Edits to a minibinder against a CHRD domain-containing protein

The target is a CHRD domain-containing protein from a Kofleriaceae bacterium.

Target sequence: MRTFGNVMFVMAAVLVAGCGDDDDDDDDIIDNNNVTTFDVTLTPSQETPPCPAANPNATGTASISVADNDEFIRVNQLTFTNLSSPVTAAHIHQAPPGVAGPIVFPIDVNVVPFATVAFDAADFPNPVPEGVAPNFVAFTDAVRAGDTYINVHTEACPDGEIRAQIE

Starting binder: QSAAEEFYDKILLMLVDGIQNSDNPANRAQAKRQLENLYFGLGGEIDADEVDFDSPEEMRELKEDYRRRVREYLAAQ

The predicted pose of the binder on its target:
């Protein structure tokens, strides 16, 4: 299987002869031992306030890496189960535990986990919402400080059903 | 078992629980699709609709195969 990259459609073991196959390290922005990774568990009780319609058994997991050089934040996977209703959105927000904060990055749940989603300074919101770090580099410090969270929104819980601080 | 392997184990157990125990068919189907996507990201393939999640033997085989793929994936990173 393999090769890497997780991106092979093998419907009949068809060997794809790539024209212009010139290098194998084009994904090197994700290849470094120079990240800090946070593995977190999302639950309804971490939402602020908890959604009354949340399924109490709803849960999720996420893995988020922050580049030590401040150049990117990467969501490596986000999975969830037992949600009350269909997922409508997922985000990284800025606020400390127990506080609801503004959206900073939307996460495409149709891409993660089978490919990662990365954000850099070009993805940072402009204008910067009130309560959010003033720029991407400062935001990476907020992530490392535990002042950001990841959450999943559903039809029944438009303000979020499950949440975890990134820490 | 490394912290990364334990984290991937938690993901599998969470998805299997959702498949086995959710009363909502849409949530069971979503958990199956997430399991298939997870396998693809690990360099594998699974048809979650062909797995009998109520069979202890098939669950043991799934867990063994998944854990092997996680180890291979992590070693290649």
């Amino acid at each position: 299987m393999r090769t890497f990259g997780n991106v092979m459609f093998v419907m009949a073991a068809v060997l794809v002869a790539g024209c212009g196959d010139d290098d194998d390290d084009d994904d090197d922005i994700i290849d470094n031992n120079n990240v800090t990774t946070f593995d977190v568990t999302l639950t309804p009780s971490q939402e602020t306030p908890p959604c009354p319609a949340a399924n109490p058994n709803a849960t999720g997991t996420a893995s988020i890496s922050v580049a030590d050089n401040d150049e990117f934040i990467r969501v490596n996977q986000l999975t969830f189960t037992n949600l009350s209703s269909p997922v409508t959105a997922a985000h990284i927000h800025q606020a400390p535990p127990g506080v609801a904060g503004p959206i900073v990055f939307p996460i495409d749940v149709n891409v993660v986990p089978f490919a990662t989603v990365a954000f850099d300074a070009a993805d940072f919101p402009n204008p910067v919402p009130e309560g959010v770090a003033p720029n991407f580099v400062a935001f990476t410090d907020a992530v490392r400080a535990g002042d950001t969270y990841i959450n999943v929104h559903t039809e029944a819980c438009p303000d979020g059903e499950i949440r975890a601080q990134i820490e | 078992q490394s912290a990364a392997e334990e984290f991937y184990d938690k993901i599998l157990l969470m998805l299997v629980d959702g498949i086995q125990n959710s009363d909502n068919p849409a949530n069971r189907a979503q958990a199956k699709r997430q399991l298939e996507n997870l396998y693809f990201g690990l360099g594998g393939e699974i048809d979650a609709d062909e797995v009998d999640f109520d069979s202890p033997e098939e669950m043991r085989e799934l867990k063994e195969d998944y854990r092997r793929r996680v180890r291979e994936y992590l070693a290649a990173q």

All structures and effects on binding described here are computed estimates, and none has been measured.

1. Per the model, Q1M/I11V/Q20R probably enhances recognition of the target, and it becomes the current lead. In binder helix 1, I11 rests on target strand residues T61, Q77 and T79, while the smaller V11 keeps only T61. Positions 1 and 20 have no stable contact before or after. As the pose moves, binder Y8 reaches target Q77 and binder S22 hydrogen-bonds to target N82, while binder M14 and Q34 lose contacts with target F80. No single edit can be credited.

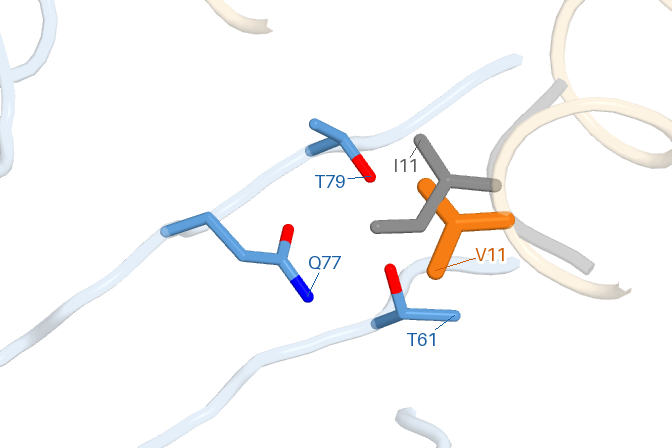
I11V beside target T61, Q77 and T79, with the old side chain gray, the new one orange and target residues blue. Dashes in these pictures mark polar contacts in a single prediction; the text goes by what most predictions agree on, which may be fewer bonds.

2. The Y8H variant is predicted to bind worse than the current lead. In helix 1, Y8 lies against target Q77, but H8 has no lasting contact and the binder shifts. The smaller, more polar ring may cover that glutamine less well. Y8 stays.

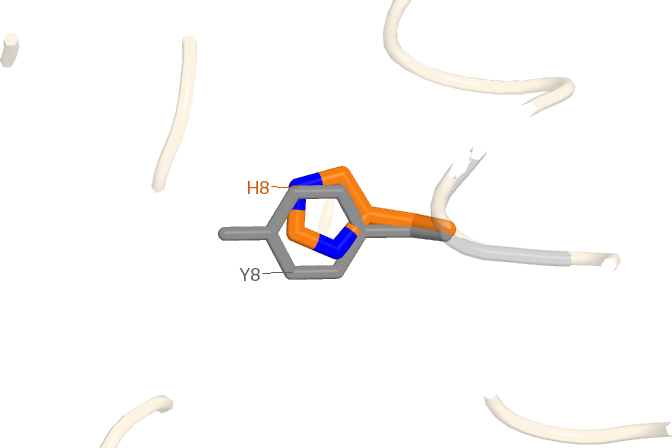
Y8H, with the old binder laid onto the new pose and no target residue close enough to draw.

3. F40V/G41L looks like an improvement in the prediction, and both helix 2 edits are carried forward. F40 has no stable contact, and V40 just grazes target F114. G41 only brushes F114, whereas L41 packs against target Q77, plausibly filling space that glycine leaves empty. The pose adjusts, and binder M14 and Q34 regain their contacts with target F80.

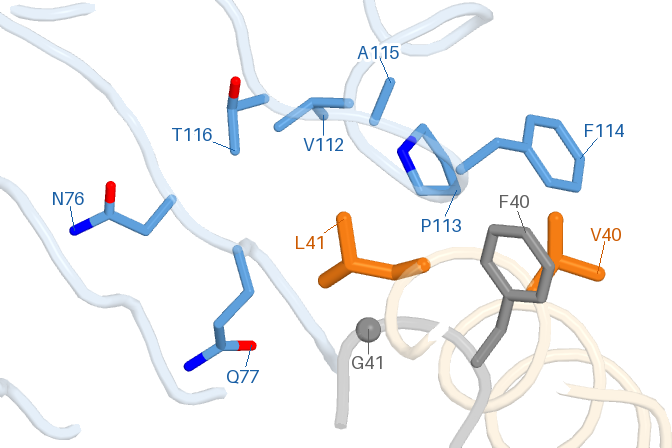
F40V/G41L near target N76, Q77 and the stretch from V112 to T116.

4. If L15I is made, binding is expected to be poorer, so the current lead stands. In helix 1, L15 lightly touches target T79 and T81, and I15 holds neither. The binder moves and its F7 loses target V40. Branching nearer the backbone may fit less well in this pose.

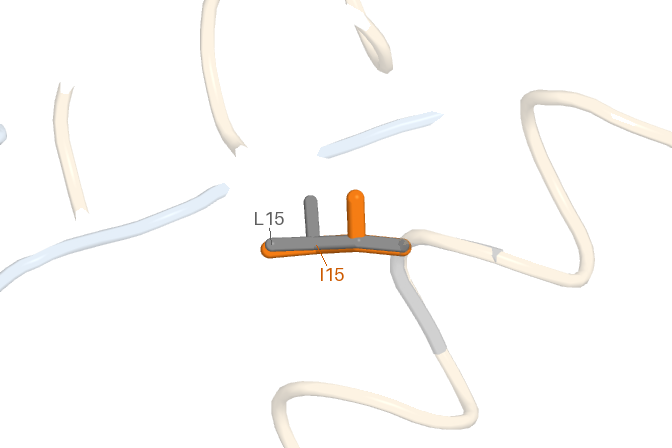
L15I, with the old binder laid onto the new pose and no target residue within drawing range.

5. According to the model, L74I/Q77K probably impairs recognition, and it is dropped. Position 74 in helix 3 makes no stable contact in either form. The binder's terminal Q77 grazes target R74, and K77 puts a positive charge near that arginine, a possible source of repulsion. The shifted pose adds contacts from binder G43 to target V7 and from binder I46 and D65 to target F4, apparently without compensating.

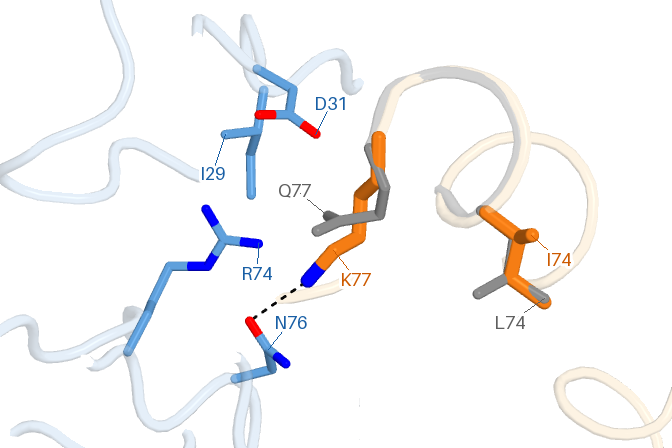
L74I/Q77K near target I29, D31, R74 and N76, with the old binder laid onto the new pose.

6. The D23R variant is predicted to bind less well and is not kept. Neither residue at this binder loop position engages the target steadily. The charge reversal comes with a change of pose, but the contacts do not explain the decline.

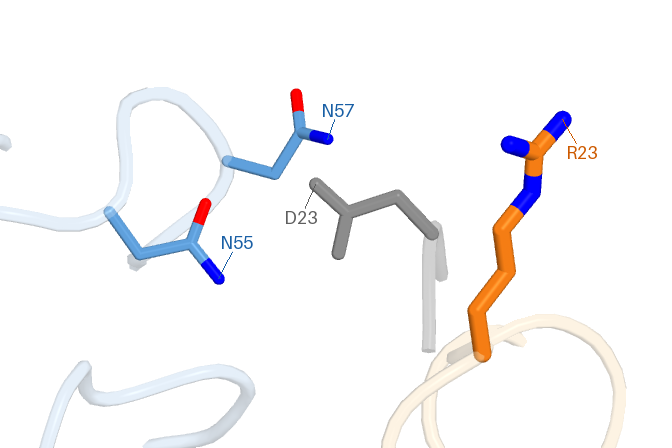
D23R with target N55 and N57.

7. L15I/Q30D looks like a computed step forward and becomes the current lead. I15 now packs on target T79, which L15 only skims. In helix 2, D30 gives up the light touch of Q30 on target F80. In the new pose, binder V11 gains target Q77 and binder M14 loses F80. Because L15I alone fares worse on the same background, Q30D appears to change how the isoleucine fits, although Q30D is not tested alone.

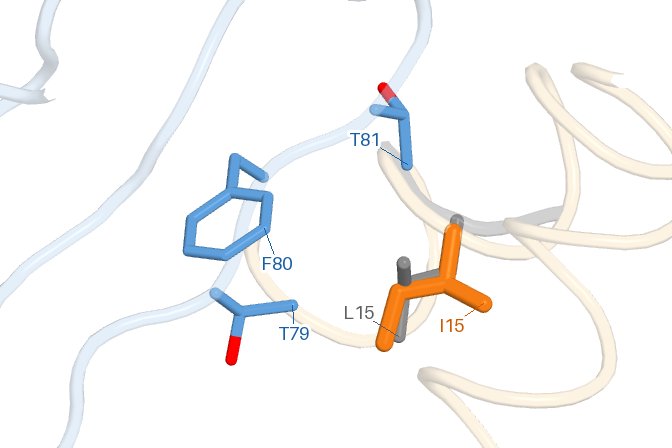
L15I beside target T79, F80 and T81.

8. If K10L is made, predicted binding is far poorer, and the edit is discarded. The model finds no reliable placement for the binder. K10 in helix 1 has no stable contact in the current lead, although it hydrogen-bonds to target T41 in the starting design. Leucine cannot offer that bond, which may account for part of the loss.

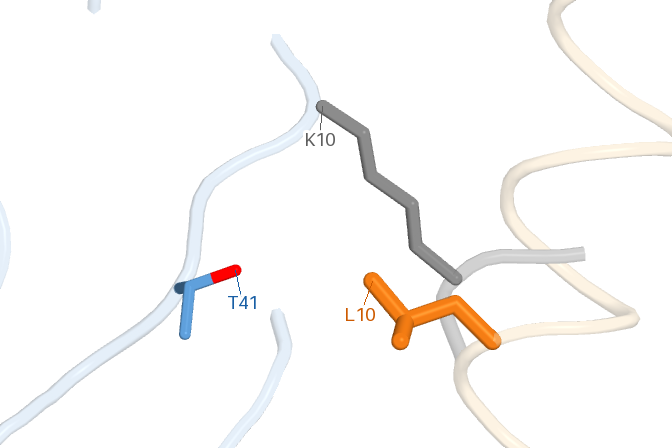
K10L beside target T41.

9. Per the model, D9E probably impairs recognition severely, so D9 stays. The edit lengthens a helix 1 side chain while preserving its charge. Neither form holds a target residue, leaving the large effect unexplained.

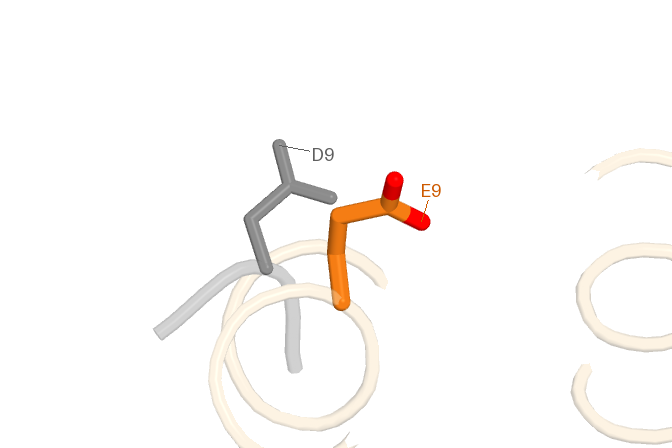
D9E, with no target residue near enough to draw.

10. The A76E/Q77N variant is expected to bind worse and is set aside. Position 76, at the end of helix 3, has no stable contact either way. Binder Q77 packs on and hydrogen-bonds to target N76, whereas N77 instead makes a backbone hydrogen bond to target R74. Shorter reach may cost the N76 contact, though the added charge could also matter.

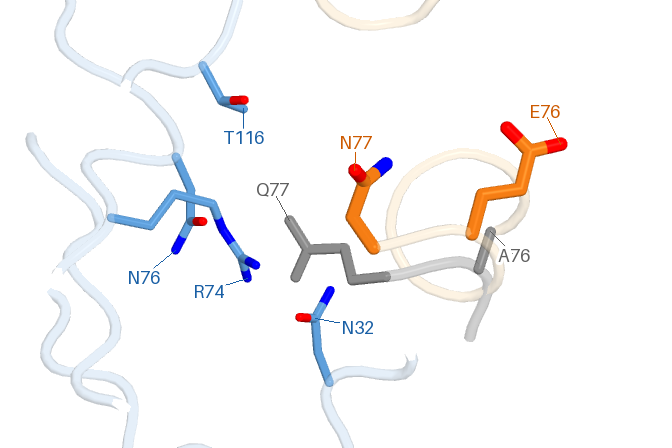
A76E/Q77N with target N32, R74, N76 and T116.

11. D9E/K10L looks like a large step backward in the model, and the current lead is unchanged. Neither original residue has a steady contact, yet the variant cannot be placed confidently on the target. The two edits, each damaging alone, do not rescue one another.

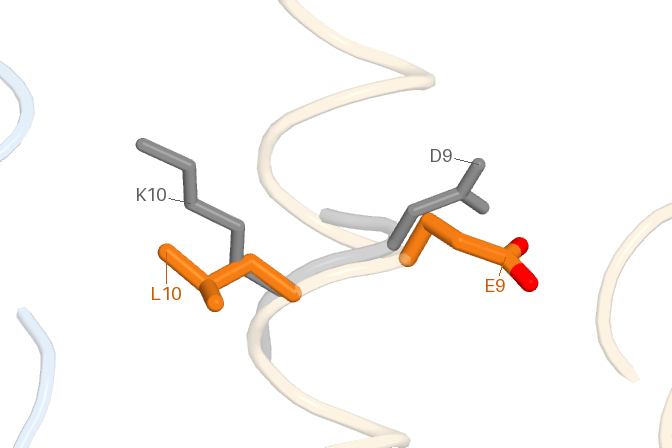
D9E/K10L, with no target residue in drawing range.

12. If F7R/V11N/L41Y is made, binding is predicted to be far poorer, with no dependable pose, and the edits are dropped. In the current lead, F7 covers target D39, V40, T61 and A62, and V11 covers target T61, Q77 and T79. L41 sits on target Q77, F114 and A115 and shares a backbone hydrogen bond with F114. Charged or polar groups at 7 and 11 plausibly disrupt this packing, and tyrosine may crowd position 41, but their effects cannot be separated.

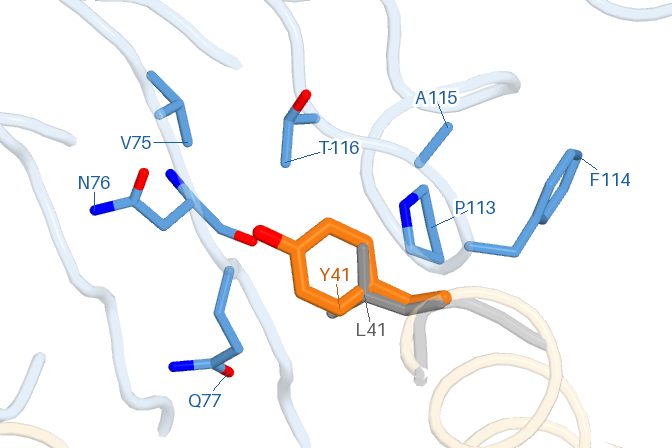
L41Y near target V75 to Q77 and P113 to T116, with the variant laid onto the earlier pose.

13. According to the model, E72R probably enhances recognition, and it joins the current lead. This helix 3 position has no stable target contact with either charge. A longer-range attraction to the acidic target is conceivable, but no contact accounts for the gain.

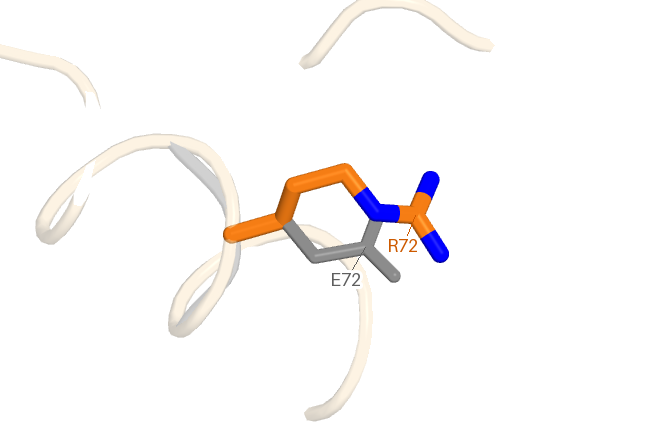
E72R, with the old binder laid onto the new pose and no target residue close enough to show.

14. The V40I/L74M variant is predicted to bind worse and is not retained. I40 packs on target F114 just as V40 does, and M74 adds only a faint touch on target N32. As the pose shifts, binder Q77 trades its packing on target N76 for a hydrogen bond to target R74. The larger side chains seem to add little, and either could be responsible.

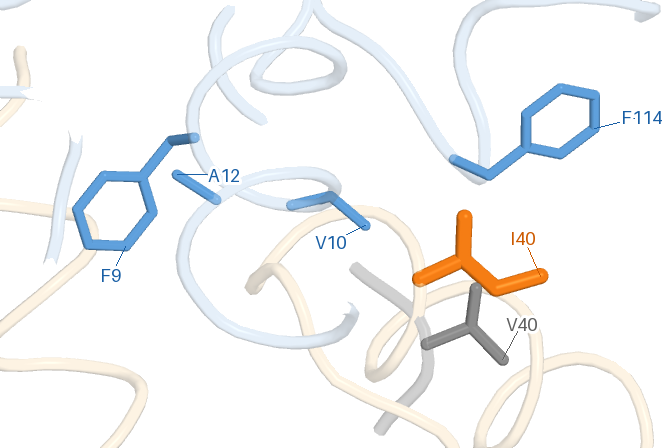
V40I with target F9, V10, A12 and F114.

15. F7W looks like a predicted improvement and becomes the current lead. In helix 1, W7 keeps the packing of F7 on target D39, V40 and T61, gives up A62 and adds a hydrogen bond to target Q77. The indole offers both a broad ring and an NH donor, which probably suits this partly polar strand surface. Binder Q77 meanwhile stops packing on target N76.

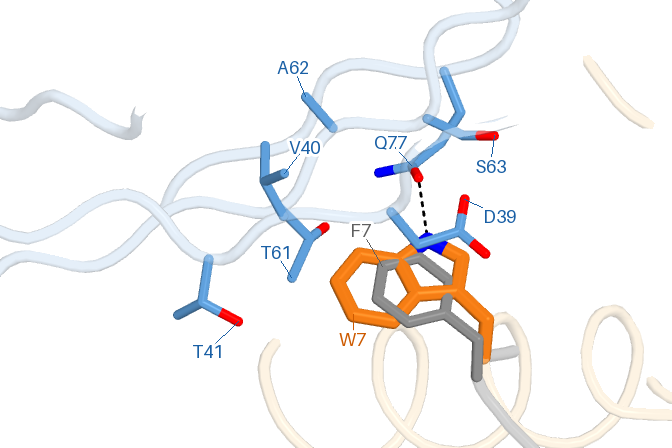
F7W against target D39, V40, T41, T61, A62, S63 and Q77.

16. If S22L is made, binding is expected to be far poorer, so S22 stays. This serine, in the loop after helix 1, hydrogen-bonds to target N82. With leucine, the model settles on no trustworthy pose. Losing the hydroxyl and adding bulk to the loop are both plausible causes.

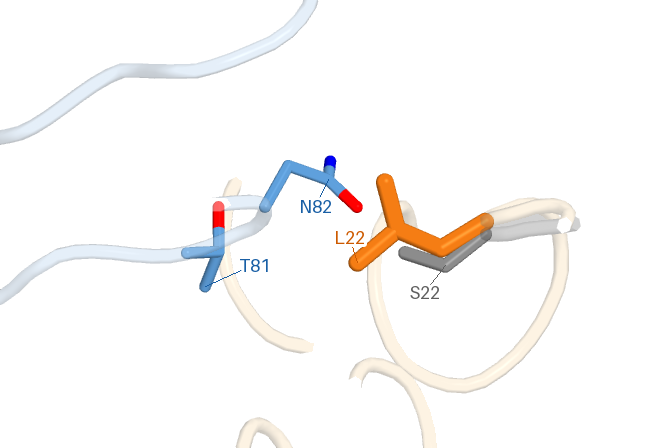
S22L near target T81 and N82, with the variant laid onto the earlier pose.

17. Per the model, E58A probably leaves recognition intact, and the current lead is retained. E58 in helix 3 rests on target M1, while A58 has no stable contact and the pose moves. That contact with the target's terminus appears dispensable.

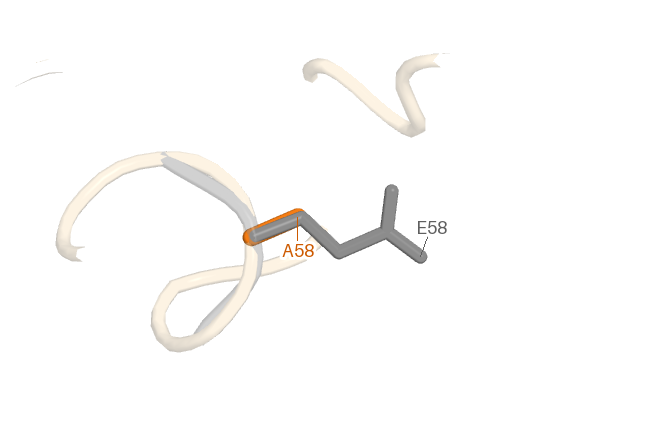
E58A, with the old binder laid onto the new pose and no target residue near enough to show.

18. The R69F variant is predicted to bind about as well and is not adopted. The pose shifts, but neither side chain at this helix 3 position holds the target, so the aromatic ring brings no evident benefit.

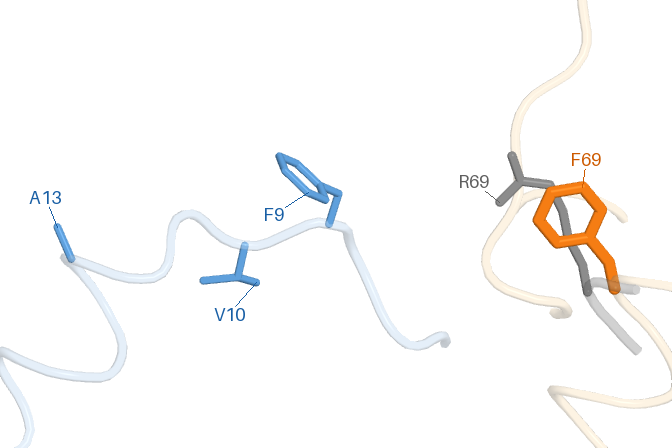
R69F with target F9, V10 and A13.

The best design comes from step 15 and carries Q1M/F7W/I11V/L15I/Q20R/Q30D/F40V/G41L/E72R. It is predicted to bind far better than the starting binder, with a confidently modelled interface.

Final binder: MSAAEEWYDKVLLMIVDGIRNSDNPANRADAKRQLENLYVLLGGEIDADEVDFDSPEEMRELKEDYRRRVRRYLAAQ

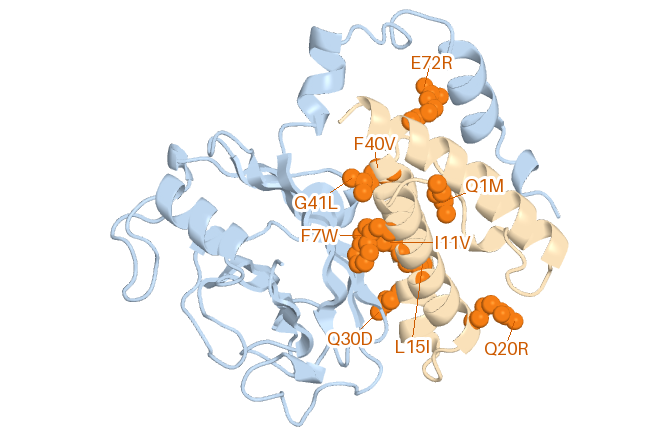
The whole final complex, with the target pale blue, the binder pale orange and side chains that differ from the start as orange spheres.

The predictions favor a binder whose first helix lays aromatic and nonpolar side chains across the target's threonine-rich strands. Binder W7 covers target D39, V40 and T61 and hydrogen-bonds to target Q77, which also meets binder Y8. Binder V11, M14 and I15 cover the patch around target T59, T61 and T79, with I15 favored only alongside D30. On helix 2, compact V40 and aliphatic L41 join N37 against target F114, while Q34 rests on target T79 and F80. Polar side chains suit the edges, where binder K10 bonds to target T41 and binder S22 to target N82. In helix 3, arginine is favored over glutamate at 72, while positions 58 and 69 tolerate the changes tried.

The predictions argue against leucine at binder position 10 or 22, histidine at 8, and the combined F7R/V11N/L41Y replacement of the packing residues. They also disfavor D9E and D23R, for reasons the contacts do not reveal, and, less certainly, a positive charge near target R74.